How can a small protein cover exposed methionines and leucines while also accommodating the positively charged arginines right beside them? That is the problem posed by this site on a type III secretion protein from Acetobacteraceae. All structures and binding outcomes described here come from computational prediction, not from measurement.

Target sequence: MDDPTVGLMAVIPVPMAQKLVRLRELRAAQARKTALLRTQEAHAGWEDVKRSQTVLDSHREHWRAVEAEGTARMNGTVSPQALRDRHDHLGALADRAIALQKDVGLRADTARKQDEAAALAWRAHREFDQRCGHAARLLDGARNAERREQEALDEQELEDLALMRHAARDFEGS

Starting minibinder, 73 residues: DYLNIDEIDDEEVEFFKKQYKQHPKKYKRLLKAFKKVDFNSPKGLKKAKKLKPKLIKVSNVLKLISKIIKKKQ

Structure prediction before any mutation:
């Protein structure tokens, strides 16, 4: 069973090669659709990062404005309650900035993973595409072998007919 | 221009298993026809010359598919 010649110079039949080409083309097309989907997801992921960064930047600008405005007003006489309320407000703004920074980071991690998934999907598509090319060459080889076999059969038929005609002429020459 | 067994993946093995089921019947029919040939007549010799390449081709396909299936087991 493990004959070294089985490593396999055999030309496969044209119908079998045709089916293999169609199978590999279908798989390559599926891989391309998946890669396009993963690319769209990655683009959407990076748009989510941009939106979350814009929210963070807007919040930081608001926080600076509140800080600057309150500092200018605190140069006068203020109540202990007003000082406490300002301290709490600034603390809430800082806490929100920390939460927004974390959200940007999490979305960036997700987007990077989506980039990696898209890259893997495009690699898979390229591999299937290469296999389509090999199957196409197998089909060409199968067609050439079939043509050569038919030519050999046709030549034998012409030889047989010529032999029959010589035999018939000998009989008629009487 | 030939099939490389190392490039056949597990999903394609099922394709080749399906082809393997079809070819033994074709081989048996061709062999039966070949055994019925009268090698002592010109018409019998002509039929034998047409059948022999077909038998060899089907046999080679069966050997190829068998190796693909065996390697992936």
């Amino acid at each position: 069973m493990d004959d070294p010649t089985v490593g396999l110079m055999a030309v496969i039949p044209v119908p079998m090669a045709q089916k293999l080409v169609r199978l590999r083309e279908l798989r390559a097309a599926q891989a391309r659709k998946t890669a396009l989907l993963r690319t769209q997801e990655a683009h959407a992921g990076w748009e989510d990062v941009k939106r979350s960064q814009t929210v963070l930047d807007s919040h930081r600008e608001h926080w600076r404005a509140v800080e600057a405005e309150g500092t200018a007003r605190m140069n006068g006489t203020v109540s202990p309650q007003a000082l406490r309320d300002r301290h709490d407000h600034l603390g809430a703004l800082a806490d929100r900035a920390i939460a927004l920074q974390k959200d940007v980071g999490l979305r960036a991690d997700t987007a990077r993973k989506q980039d990696e998934a898209a890259a893997l999907a495009w690699r898979a598509h390229r591999e299937f595409d290469q296999r389509c090319g090999h199957a196409a060459r197998l089909l060409d080889g199968a067609r050439n072998a079939e043509r050569r076999e038919q030519e050999a059969l046709d030549e034998q038929e012409l030889e047989d007919l010529a032999l029959m005609r010589h035999a018939a002429r000998d009989f008629e020459g009487s | 221009d030939y099939l490389n067994i190392d490039e056949i993946d597990d999903e394609e093995v099922e394709f080749f298993k399906k082809q393997y089921k079809q070819h033994p019947k074709k081989y048996k029919r061709l062999l039966k026809a070949f055994k019925k040939v009268d090698f002592n007549s010109p018409k019998g010799l002509k039929k034998a010359k047409k059948l022999k390449p077909k038998l060899i081709k089907v046999s080679n396909v069966l050997k190829l598919i068998s190796k693909i299936i065996k390697k992936k087991q």

The binder has an opening loop and two helices. Each variant mutates the best design so far and is compared with it.

Q: What do F16V and K63Q do together? Binder Phe16, in the first helix, rests on target Met16; binder Lys63, in the second, has no lasting partner.

A: The calculation disfavors the pair and cannot place the variant reliably. Valine may be too short to cover the methionine, though the two mutations are not separated.

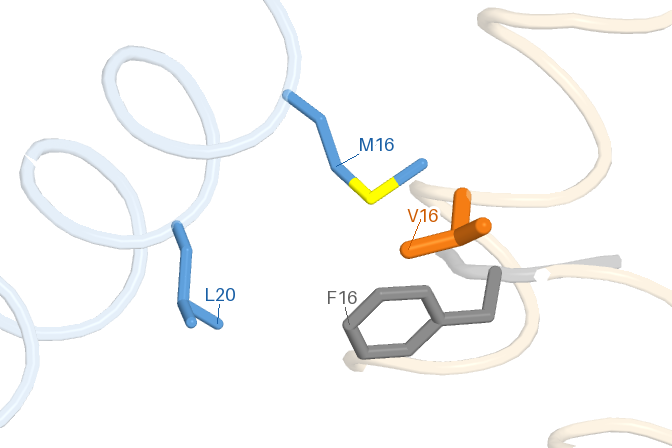
F16V near target Met16 and Leu20, with the old side chain gray, the new one orange and target residues blue. These views use one predicted model apiece and draw its polar contacts as dashes; only those that persist from model to model count as bonds in the text.

Q: What about E11K with F16H? In the first helix, binder Glu11 forms a salt bridge with target Arg27, and Phe16 meets target Met16.

A: This variant comes out far behind in the prediction, with no dependable placement. Lysine could repel the arginine, and polar histidine could suit the methionine poorly.

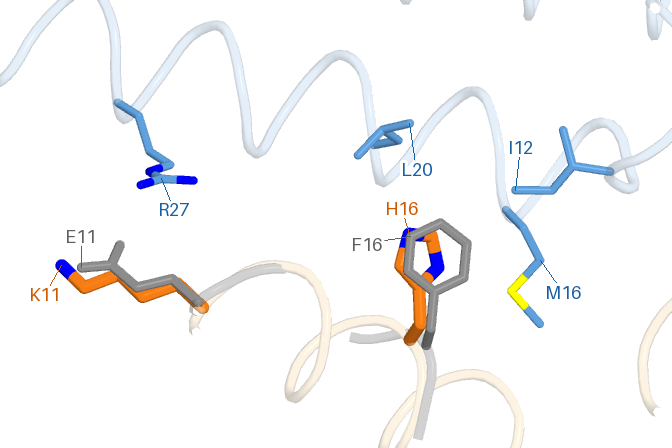
E11K and F16H with target Ile12, Met16, Leu20 and Arg27.

Q: Suppose Glu11, the partner of target Arg27, takes E11V instead, alongside K67G? Binder Lys67, in the second helix, lies against target Leu8.

A: The prediction hardly moves, so neither is kept. Gly67 loses its contact, Val11 still rests on target Arg27, and binder Glu7 gains a salt bridge with target Arg24. The charge at position 11 appears dispensable.

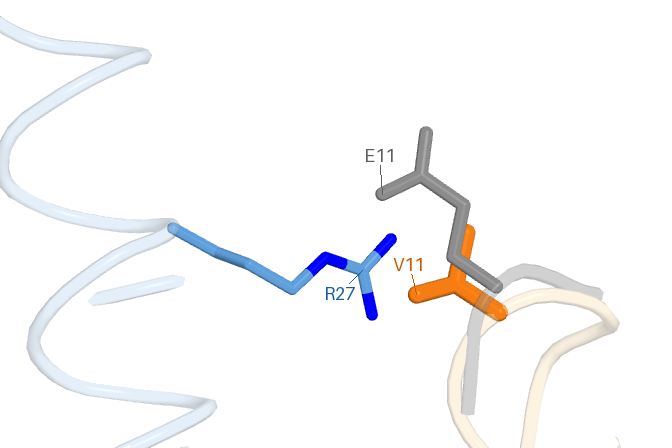
E11V beside target Arg27.

Q: How does K46R fare? Binder Lys46, in the second helix, pairs with target Glu157.

A: Predicted binding is about the same, and lysine stays. Arginine lies against target Asp160 instead, suggesting that the original salt bridge is not essential.

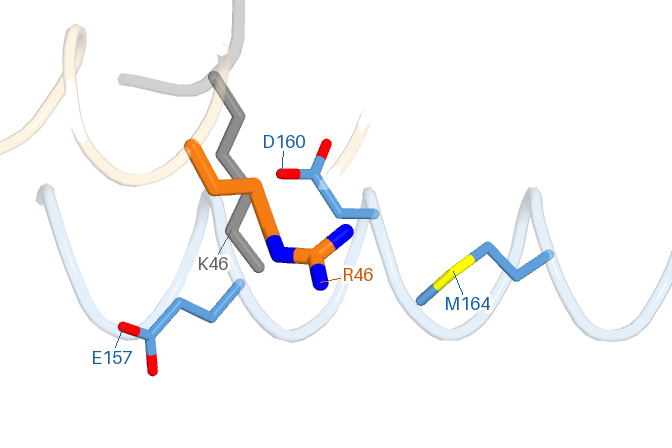
K46R with target Glu157, Asp160 and Met164.

Q: What follows from Y2L plus E12D? Binder Tyr2, in the opening loop, covers target Leu8 and Met9 and makes a backbone hydrogen bond with His134. Binder Glu12, in the first helix, touches target Leu20 and forms salt bridges with Arg24, Arg27 and Arg131.

A: The result is a poorer predicted binder whose position is uncertain. Aspartate keeps the charge but may be too short to span the arginines; losing the tyrosine ring could also contribute.

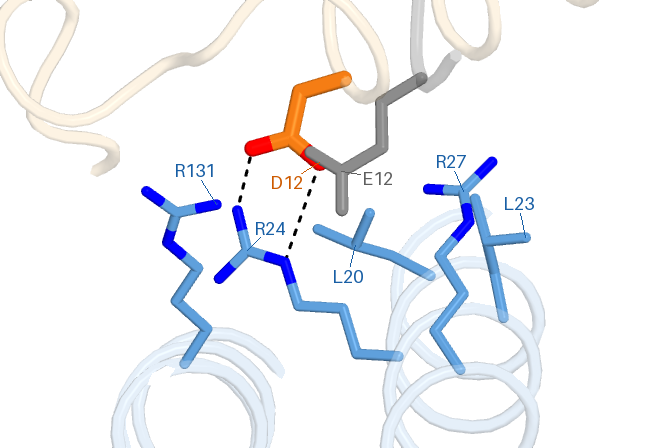
E12D among target Leu20, Leu23, Arg24, Arg27 and Arg131.

Q: And Y2N with E11V? These replace the ring lying on target Leu8 and Met9 and the acid paired with target Arg27.

A: The calculation favors this variant, and both mutations are carried forward. Asn2 only grazes target Met9 and Leu138, Val11 rests on target Arg27, and binder Glu7 again pairs with target Arg24. The earlier tie involving E11V hints at a role for Y2N, but neither is tested alone, and the sparse contacts of Asn2 do not explain the gain.

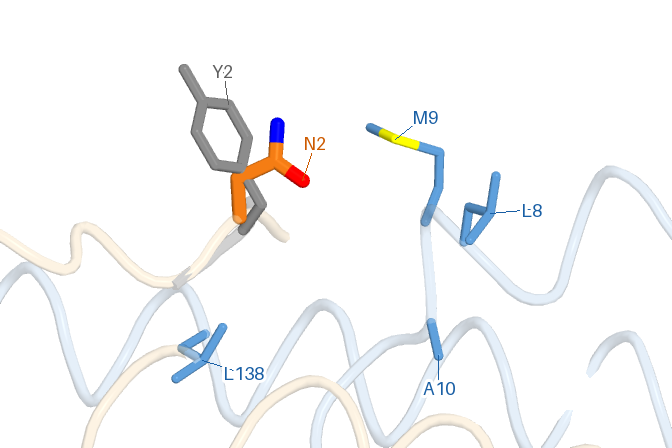
Y2N with target Leu8, Met9, Ala10 and Leu138.

Q: What happens with E7N and E12K? Binder Glu7, in the opening loop, engages target Arg24, Arg131 and His134, while binder Glu12 faces the arginine cluster.

A: The pair is strongly disfavored by the calculation, and no trustworthy complex emerges. Removing one negative charge and reversing another probably leaves the arginines poorly balanced.

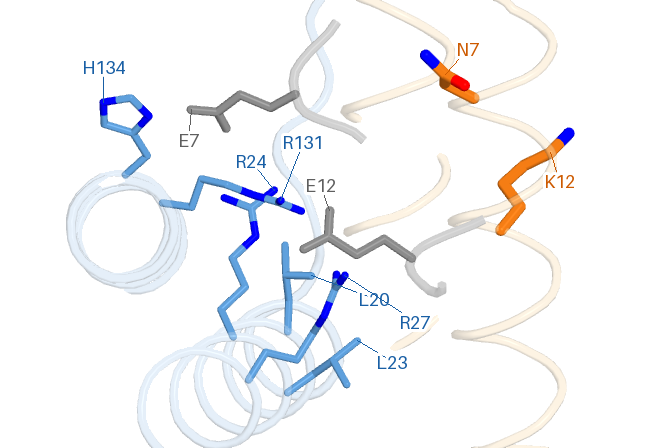
E12K and E7N, laid onto the earlier design's pose, with target Leu20, Leu23, Arg24, Arg27, Arg131 and His134.

Q: How do S41T and K46R combine? Binder Ser41, in a loop, makes no regular contact, and Lys46 pairs with target Glu157.

A: The prediction is essentially level, and neither is adopted. Thr41 finds no partner either, while Arg46 merely brushes target Asp160 and Met164. Both conservative swaps seem tolerated.

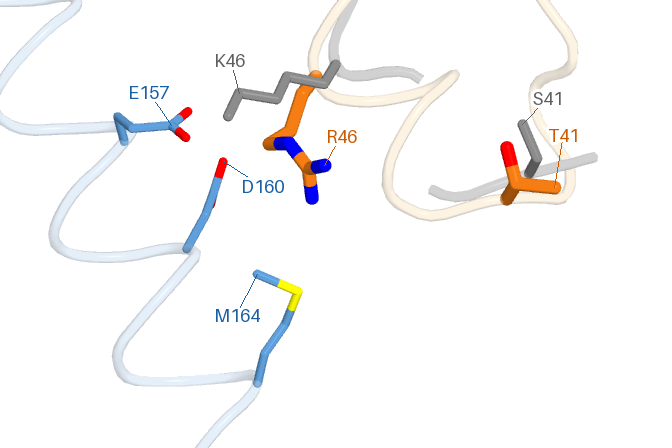
K46R and S41T with target Glu157, Asp160 and Met164.

Q: What does D1S do at the binder's tip, where Asp1 lightly touches target Arg137 and Leu138?

A: It makes little predicted difference and is set aside. Ser1 hydrogen-bonds to the backbone of target Arg137. Binder Asn2 and Leu64 pick up target Ala10 and Met9, respectively, but binder Leu3 leaves target Ile12, so the changes may cancel.

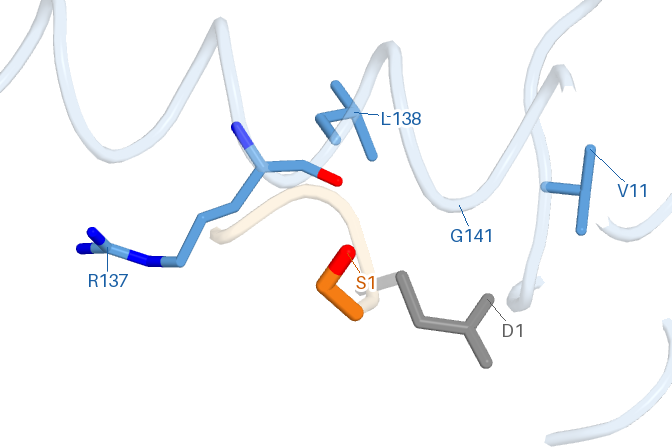
D1S with target Val11, Arg137, Leu138 and Gly141.

Q: What of N2H with Q19E? Binder Asn2 skims target Met9 and Leu138; binder Gln19, in the first helix, sits against target Met16.

A: The calculation has no real preference, so the best design so far stands. His2 settles on target Met9, and Glu19 keeps target Met16 while forming a salt bridge with target Lys19. Added contacts need not improve a prediction.

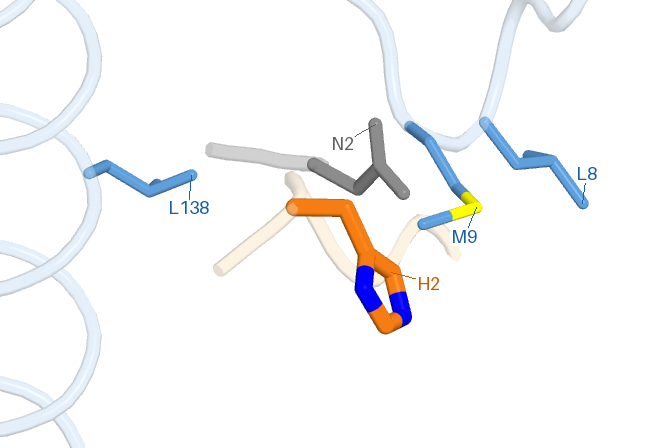
N2H with target Leu8, Met9 and Leu138.

Q: Where do E12D and K46E lead? Binder Glu12 reaches the target's arginine cluster, and Lys46 pairs with target Glu157.

A: They give a much poorer predicted binder, with no reliable docking. Glu46 could repel target Glu157. Both variants containing E12D fall behind, which suggests that reach matters at position 12 without isolating the effect.

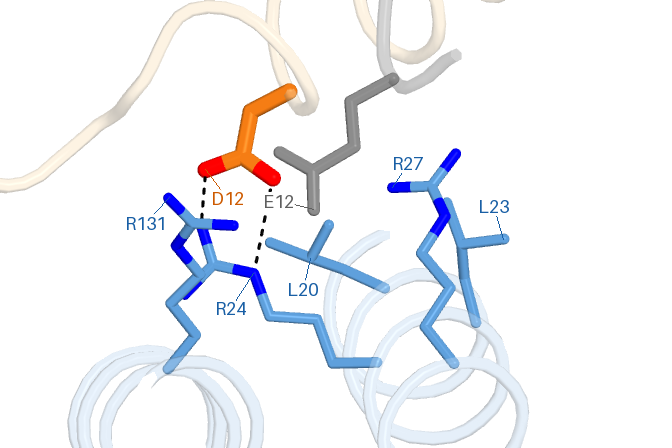
E12D facing target Leu20, Leu23, Arg24, Arg27 and Arg131.

Q: How does Q19E behave alone, replacing the glutamine against target Met16?

A: It roughly ties in the prediction and is not retained. Glu19 keeps that contact and pairs with target Lys19, while binder Lys49 pairs with target Asp160. Such salt bridges may barely repay the cost of drawing charges away from water.

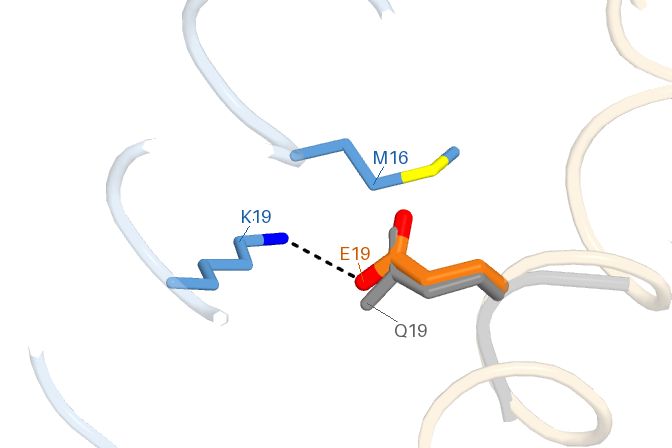
Q19E beside target Met16 and Lys19.

Q: What is the effect of P53H? Binder Pro53 lies within the second helix and just reaches target Glu149.

A: It comes out ahead in the prediction and is kept. His53 makes only light contact with target Glu149 and Leu153, but the binder shifts. Its Asn2, Glu12 and Phe16 gain target Ala10, Leu23 and Leu20, respectively. Meanwhile its Glu7 loses the salt bridge to target Arg24, and its Phe15 leaves target Met16. Proline disrupts helical hydrogen bonding, so its removal may matter more than anything histidine touches.

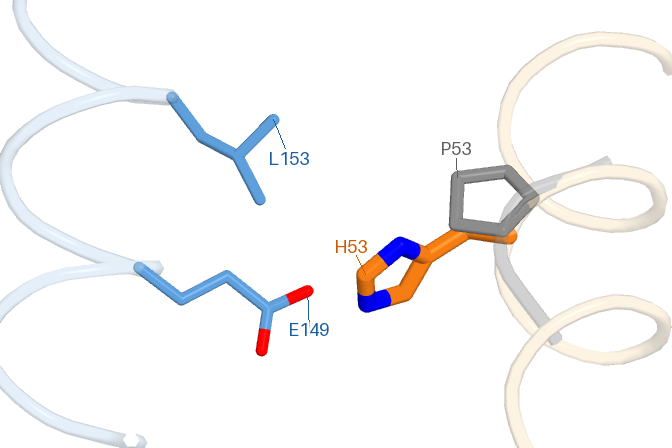
P53H with target Glu149 and Leu153, the old binder laid onto the new pose.

Q: And D9A? Binder Asp9, in the opening loop, forms salt bridges with target Arg27 and Arg131.

A: The calculation heavily disfavors it, so aspartate stays. Ala9 scarcely reaches target Arg131, and binder Glu12 also loses its salt bridge to that arginine. Contacts regained elsewhere do not compensate, implying that this carboxylate anchors the charged network.

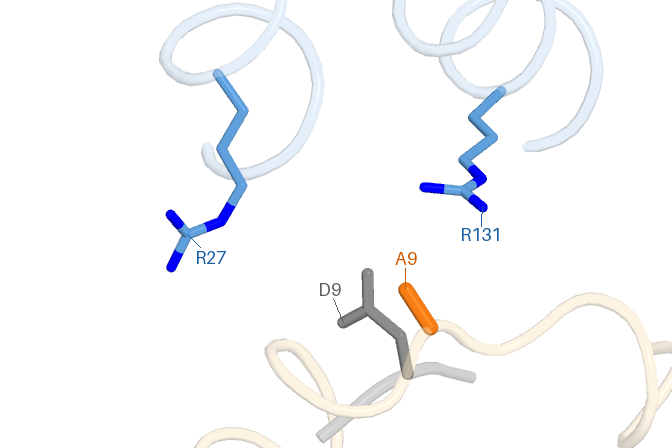
D9A with target Arg27 and Arg131.

Q: What do P24E and V61T bring? Binder Pro24, in the first helix, has no persistent contact; Val61, in the second, touches target Pro13 and Met16.

A: This is a better predicted binder, and both mutations are kept. Glu24 has no steady partner, and Thr61 retains target Pro13. Binder Glu7 regains target Arg24 and nestles against Arg131 and His134, while binder Glu12 gives up target Leu23 and Arg27. Replacing another helical proline may help, but its share cannot be separated from that of V61T.

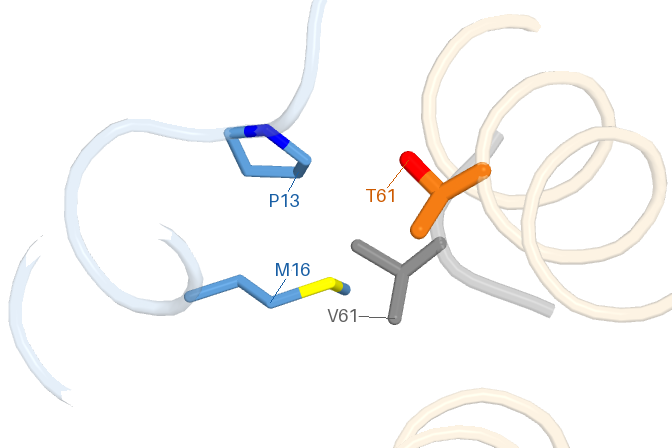
V61T with target Pro13 and Met16.

The best design overall carries Y2N, E11V, P24E, P53H and V61T. It comes out far ahead of the start in the prediction, with a confidently modelled interface.

Final sequence: DNLNIDEIDDVEVEFFKKQYKQHEKKYKRLLKAFKKVDFNSPKGLKKAKKLKHKLIKVSNTLKLISKIIKKKQ

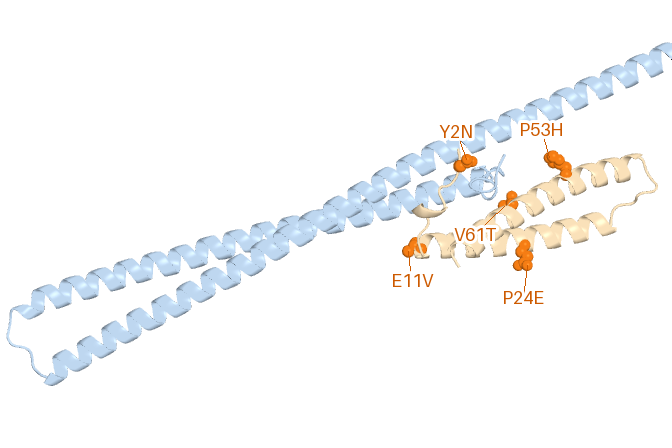
The final complex, with the target pale blue, the binder pale orange and side chains that differ from the start as orange spheres.

Q: What does this target want from a binder?

A: The predictions favor acids at binder positions 7, 9 and 12, facing target Arg24, Arg27 and Arg131. The evidence is clearest for Asp9; support for Glu7 and Glu12 comes from paired mutations. Nonpolar side chains cover the neighboring surface: binder Phe15 and Phe16 lie on the target helix around Met16, while binder Leu3, Ile5 and Leu64 meet the target loop from Leu8 to Ile12.

The favored design also has asparagine at position 2, valine at 11, threonine at 61 and no proline at 24 or 53, though only P53H is tested alone. An added salt bridge at binder position 19 brings no predicted benefit. The calculation disfavors variants that remove, shorten or reverse the central acids, or that replace binder Phe16 with a smaller or more polar residue.